The site on this DUF4440 domain-containing protein poses a mixed chemical problem. Its helices and strands present a patch rich in aromatic side chains, while its edges carry prolines, serines and acidic groups. A binder has to cover the greasy surface and still provide for the polar groups it takes out of water.

Target sequence: MIRGEVWKTVRGINRHWAVTEDMDSLALLLHPDMVMVSPDSKEPIRGRKQIVESYRGYARYAQTVSLVEREPSVQLYHNNKTAVVTYLYDLVIKVPSGETQQYSGRDMYTLIFEGGRWVAVAQHYSSLP

The binder is a nanobody (VHH), with the starting sequence: QVQLQESGGGLVQPGGSLRLSCAASGSTFSKLYFGWYRQVPGKERELVATISSSGGTDFADSARGRFTISRGNAKNTVYLQMNNLKPEDTAVYYCWSFSIESLFVQTWGQGTQVTVSS

Computed backbone of the complex, before any changes:
């Protein structure tokens, strides 16, 4: 159903940067004007191109060991054409030294239904306390 | 946001030494992961050395045993000590960093030229 399609889109975004490292497929799920708000950064990353490059930069220095999404919530608005998605995540990465680092956090995506598909227009992530 | 400023590049003879510095500002120094990359014209940037926020270090095979990397906490600066330099070490060296709290936001310095020749 609609909530399932939205969640599948968010899972697809995560699979593309974390598992397949397929930046072309990732870009297809992002709105051209998307913004990403990151912790410990005053300025958001603005635009699909810059966001894809930030994920490409991540993929160059880190190997995702695991990414687990938990407790997804999908809220639909505007006649089922706008969605707000939240979830908790557990992320394990390997950095160039060979060390693993573990992160627990939360993610929020805003998506719109446009051109027959869901695309992300905003993202905000941060670490859990 | 992290801001990085490299210094210490220059011309040196084979077998010589140089120390590169990377001064960091705009974020908490103890939370920063650092790397040094280098780039020869026409080639992609390659990793040379890293130092984690906890002080763990690693080196590319080409640098291992000749280079060391350290953190100067009092000056919020990371150092790359390069010894026994060879002509193939000639490149532009870039400091690179990310905050361990913000994995997808990386910062590059402007680069500093290292030239090893007779």
């Amino acid at each position: 159903m609609i909530r399932g399609e939205v969640w599948k889109t968010v899972r697809g975004i995560n699979r593309h940067w974390a598992v397949t490292e397929d930046m072309d497929s990732l870009a297809l799920l992002l709105h051209p004007d998307m913004v990403m708000v990151s912790p410990d950064s005053k300025e958001p990353i603005r635009g699909r191109k810059q966001i894809v490059e930030s994920y490409r930069g991540y993929a160059r220095y880190a190997q995702t060991v695991s990414l687990v999404e938990r407790e997804p919530s999908v809220q639909l608005y505007h006649n089922n054409k706008t969605a707000v998605v939240t979830y908790l995540y557990d992320l394990v990465i390997k950095v160039p030294s060979g060390e693993t680092q573990q992160y627990s956090g939360r993610d929020m995506y805003t998506l719109i239904f446009e051109g027959g598909r869901w695309v992300a227009v905003a993202q905000h992530y941060s670490s859990l306390p | 946001q992290v801001q990085l400023q490299e210094s210490g590049g220059g011309l040196v003879q084979p077998g010589g030494s140089l120390r590169l510095s990377c001064a960091a500002s705009g974020s908490t120094f103890s939370k920063l992961y650092f790397g040094w990359y280098r780039q020869v014209p026409g080639k992609e940037r390659e990793l040379v050395a890293t130092i984690s926020s906890s002080g763990g270090t690693d080196f590319a095979d080409s640098a291992r045993g000749r280079f060391t990397i350290s953190r100067g906490n009092a000056k919020n600066t990371v150092y790359l000590q390069m010894n026994n330099l060879k002509p193939e070490d000639t490149a532009v060296y870039y400091c690179w960093s990310f905050s361990i709290e913000s994995l997808f936001v990386q910062t590059w310095g402007q680069g500093t030229q290292v030239t090893v020749s007779s």

All structures and changes in binding described here are computed predictions, with no laboratory measurement behind them. Residues are numbered sequentially along each chain, without an antibody numbering scheme. Each mutation is made on the working design, the best one so far.

## Design 1: S102T

Q: In the binder's CDR3, S102 rests against target P39 and hydrogen bonds to its backbone. What does S102T do?

A: The design ranks far lower than the start, and the mutation is dropped. The nanobody cannot be placed reliably, so there are no new contacts to read. Threonine keeps a hydroxyl, which suggests that the trouble is finding room for its extra methyl group.

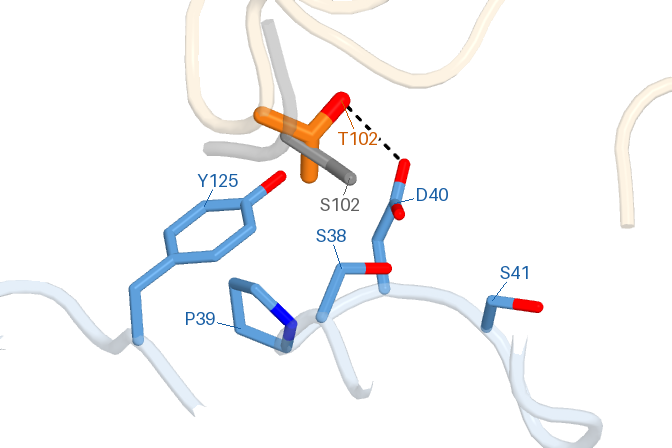
S102T beside target S38, P39, D40, S41 and Y125, with the old side chain in gray, the new one in orange and target residues in blue. Dashes in these pictures mark polar contacts in a single prediction; a bond that most other predictions lack is treated as absent in the text.

## Design 2: F98M

Q: Binder F98, also in CDR3, lies against target Y61. How does F98M, which trades the ring for a flexible chain, fare?

A: The modelled interface improves, and this becomes the working design. M98 reaches target Y58 as well as Y61. Binder Y33 and T50 now meet Y61, and binder S102 gains a backbone hydrogen bond to target Y125. Meanwhile Y61 loses its hydrogen bond with the backbone of binder L103 and its contact with binder Q106. Methionine probably adapts to the tyrosines better than a rigid ring, letting its neighbors settle.

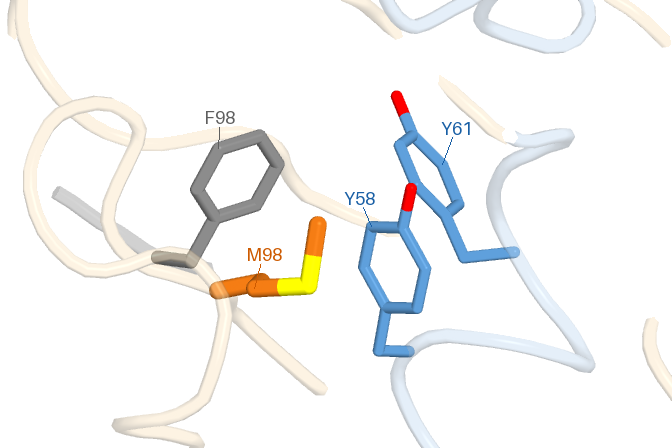
F98M with target Y58 and Y61.

## Design 3: S102L

Q: Binder S102 now touches target P39 and hydrogen bonds to D40 and, through its backbone, to Y125. What follows from S102L?

A: A large predicted loss follows, with no dependable binding geometry, so serine stays. Leucine is bulkier and has no hydroxyl to offer D40. Taken with the threonine result, this points to a tight space suited to a very small polar residue.

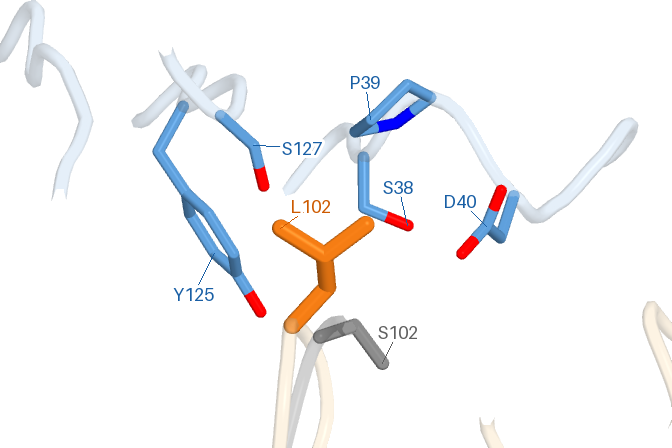
S102L with target S38, P39, D40, Y125 and S127.

## Design 4: Q106L

Q: Binder Q106 in CDR3 sits over G57 in a target helix and hydrogen bonds to the backbone of target S54. What is the effect of Q106L?

A: Predicted affinity is far lower, and the working design stands. The complex is too uncertain for its contacts to be described. Leucine's side chain cannot hydrogen bond, so it may leave a polar backbone group covered but unpartnered.

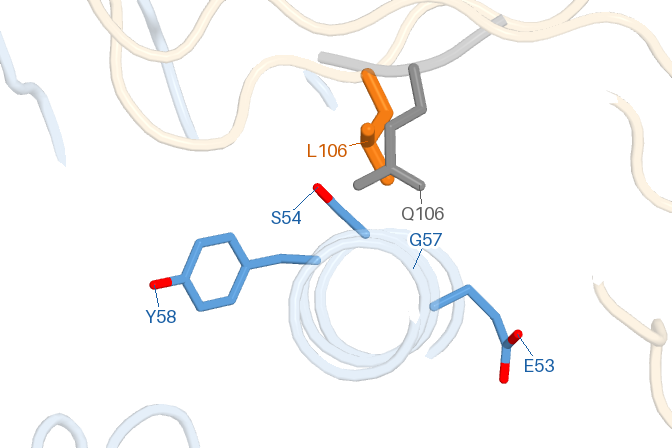
Q106L with target E53, S54, G57 and Y58.

## Design 5: G56Q

Q: Binder G56 in CDR2 only grazes target S97. What happens when G56Q gives it a polar side chain?

A: The design is expected to be a much weaker binder and is set aside. Yet Q56 hydrogen bonds to target S97 and lies against S97 and E99, while binder Q106 gains contact with target S54. These added contacts do not explain the loss. One possibility is that the loop needs a backbone shape that glycine adopts most easily.

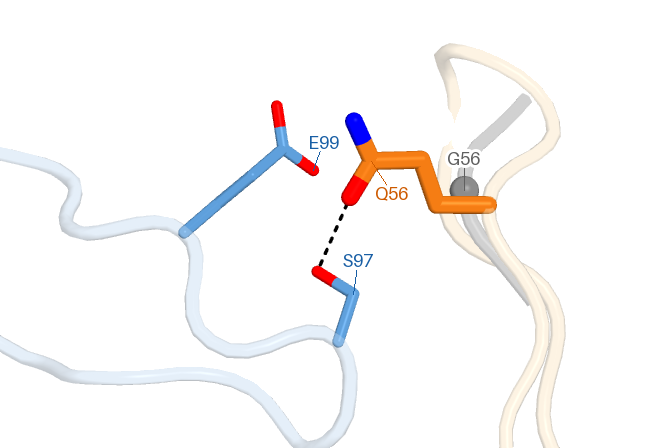
G56Q with target S97 and E99.

## Design 6: S54T

Q: The binder's own S54, in CDR2, hydrogen bonds to target E99. How does S54T compare?

A: It ranks about the same, and serine is retained. T54 makes the same bond to E99, so the hydroxyl seems to do the work, with the methyl adding little.

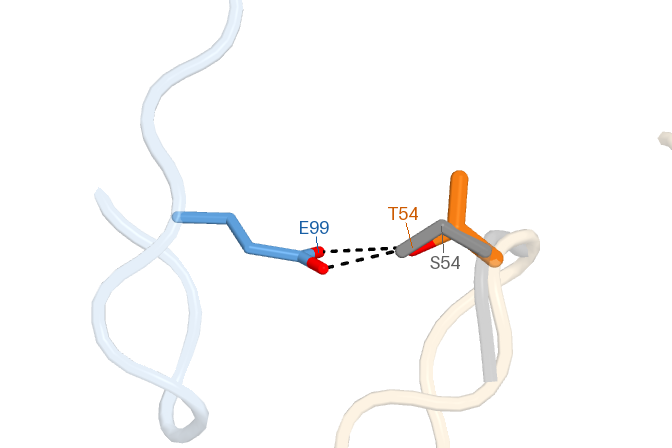
Binder mutation S54T with target E99.

## Design 7: M98L

Q: Binder M98 contacts target Y58 and Y61. What comes of M98L, a swap between hydrophobic residues of similar size?

A: The modelled interface deteriorates sharply, so methionine stays. L98 keeps Y61 but no longer reaches Y58. Binder I100 loses its backbone hydrogen bond to target Y103, and binder L103 parts from target Y58 and Y103, although binder Y33 gains hydrogen bonds to target Q101 and Y103. Leucine's shorter, branched shape probably unseats CDR3 from the aromatic patch.

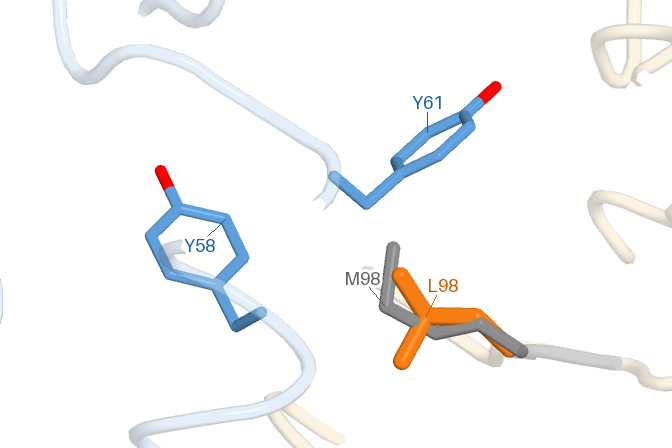
M98L with target Y58 and Y61.

## Design 8: T57N

Q: Binder T57 in CDR2 makes only marginal contact with target S97. Where does T57N rank?

A: It ranks lower and is not kept. N57 is just as peripheral, and binder Y33 gains a hydrogen bond to target Y103. The contacts leave this result unexplained.

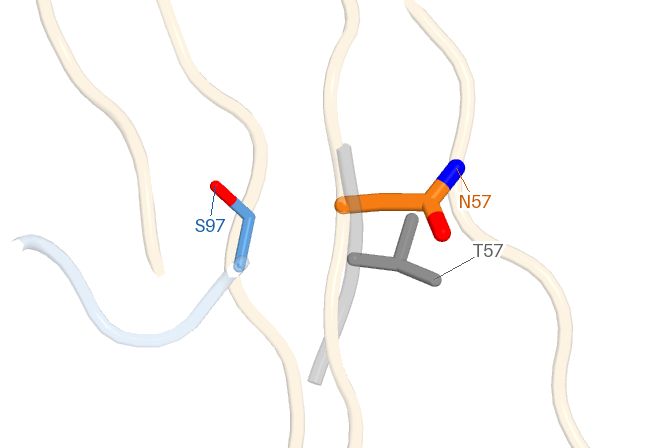
T57N with target S97.

## Design 9: G56F

Q: Binder G56 still just brushes target S97. What does an aromatic ring do here, in G56F?

A: Predicted affinity is much lower, and glycine remains. No trustworthy arrangement of the complex emerges. Since glutamine also fares badly, the likely problem is added bulk or lost backbone freedom, whatever the polarity.

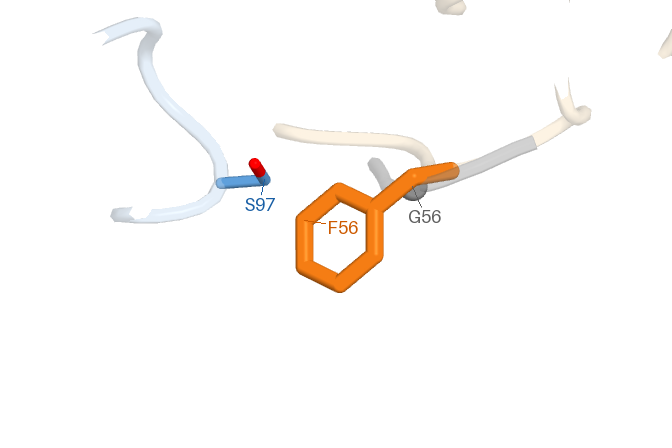
G56F with target S97.

## Design 10: S52G

Q: Binder S52 in CDR2 hydrogen bonds to target E99. What is the result of S52G?

A: The result is a predicted loss, and the mutation is discarded. G52 has only faint contact with target Y61 and E99. Removing the hydroxyl takes a partner from the glutamate, which plausibly accounts for the drop.

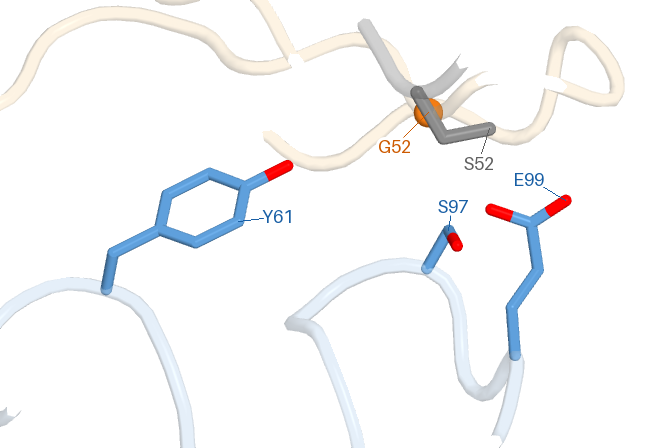
S52G with target Y61, S97 and E99.

## Design 11: S52T

Q: Starting again from binder S52 and its hydrogen bond to target E99, what does S52T bring?

A: It brings a predicted gain and joins F98M in the working design. T52 keeps the hydrogen bond and also presses against E99. The methyl group probably fills spare room while the hydroxyl continues to serve the carboxylate.

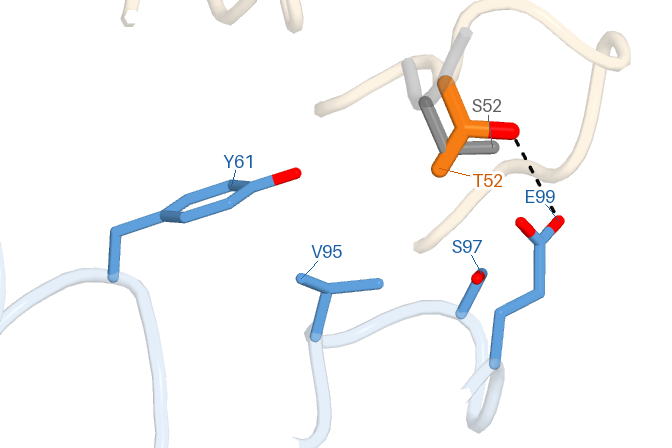
S52T with target Y61, V95, S97 and E99.

## Design 12: E101R

Q: Binder E101 in CDR3 lies against target D40, placing negative charges close together. How does the charge reversal E101R turn out?

A: Predicted affinity is essentially unchanged, and glutamate stays. R101 remains against D40 and forms a salt bridge with it. Water may screen the charges here, or the cost of ordering a long arginine may cancel the attraction.

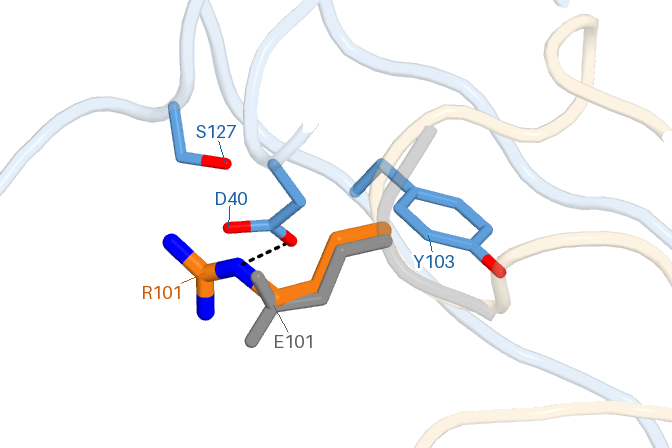
E101R with target D40, Y103 and S127.

## Design 13: D58V

Q: Binder D58 in CDR2 leans on P96 in a target loop. What does D58V change?

A: The design ranks far lower and is dropped. Its position on the target is too uncertain to supply an explanation. Although proline offers a nonpolar surface, valine's branching or the loss of the charge may disturb this part of CDR2.

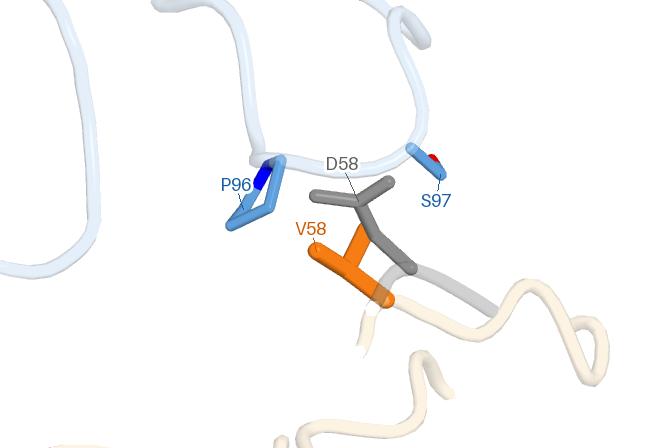
D58V with target P96 and S97.

## Design 14: Q106H

Q: Binder Q106 still bonds to the backbone of target S54 and covers G57. How does Q106H perform?

A: There is a large predicted loss, so the working design is unchanged. H106 keeps the hydrogen bond and touches target S54 and G57, but over in CDR2, binder T52 loses its hydrogen bond to target E99. The rigid ring may fit locally only by shifting the rest of the nanobody.

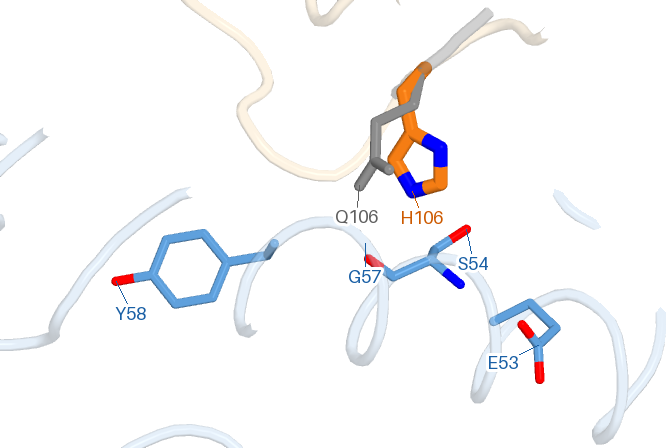
Q106H with target E53, S54, G57 and Y58.

## Design 15: G56F with T52

Q: With T52 in the binder, G56 lightly touches target S97 and E99. What does G56F do in this setting?

A: Once more the design is expected to be a far weaker binder, and glycine is kept. F56 rests on target S97, and binder Q1 gains a hydrogen bond to target S41. However, binder T52 loses its hold on target E99, and binder Y33 leaves target V95. The ring appears to push its neighbors away from their partners.

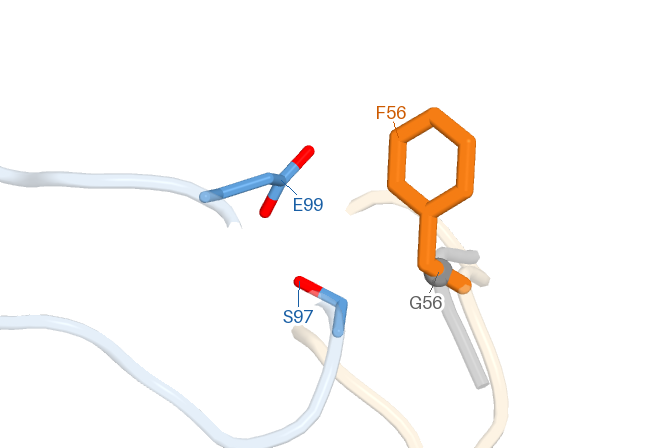
G56F with target S97 and E99.

## Design 16: Q106N

Q: Binder Q106 lies on target G57, hydrogen bonded to the backbone of target S54. What happens when Q106N shortens it by a carbon?

A: Predicted affinity is higher, and the mutation is carried forward. N106 preserves those contacts, while binder L47 and T50 come against target P96 and T50 gains a hydrogen bond to target Y61. Compared with glutamine, leucine and histidine, the compact amide probably best combines hydrogen bonding with a close approach.

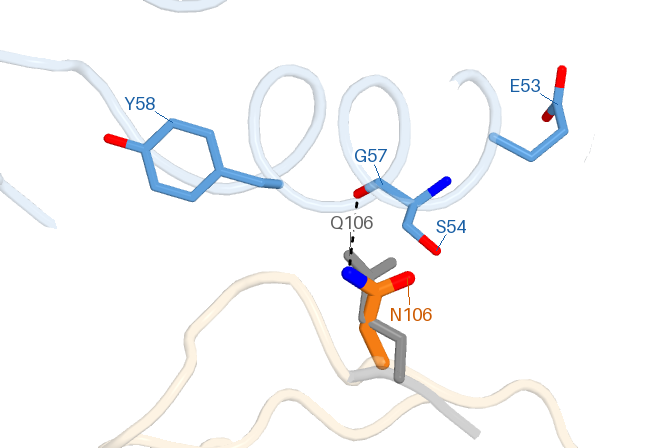
Q106N with target E53, S54, G57 and Y58.

## What this target wants

The best design overall is F98M/S52T/Q106N. It ranks far higher than the start, and its interface is predicted with confidence.

Final sequence: QVQLQESGGGLVQPGGSLRLSCAASGSTFSKLYFGWYRQVPGKERELVATITSSGGTDFADSARGRFTISRGNAKNTVYLQMNNLKPEDTAVYYCWSMSIESLFVNTWGQGTQVTVSS

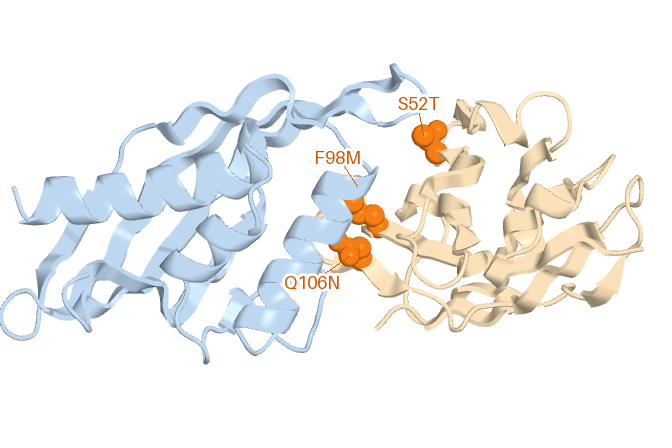
The whole final complex, with the target in pale blue, the binder in pale orange and the side chains of F98M/S52T/Q106N as orange spheres.

The predictions favor a hydrophobic CDR3 core over the aromatic patch. Binder W96 covers target G57 and Y61, binder L103 meets target Y58, I93 and Y103, and binder F104 meets target W17, Y55, Y58 and Y125, though these positions are not tested by mutation. At binder position 98, flexible methionine is favored over phenylalanine and leucine.

Around that core, the predictions favor compact polar side chains. The binder does best with serine at 102 beside target P39 and D40, asparagine at 106 against the target helix, and threonine at 52 facing target E99. Either serine or threonine at binder position 54 can serve the same glutamate. In the rest of CDR2, the original G56, T57 and D58 outrank every replacement tried.

The binder changes to avoid, on these predictions, are added bulk at 56 or 102, leucine at 98, leucine or histidine at 106, valine at 58 and loss of the hydroxyl at 52. A new hydrogen bond or salt bridge does not by itself bring a predicted gain. The favored mutations are modest changes of shape that keep a residue's existing partners and add packing there or elsewhere in the interface.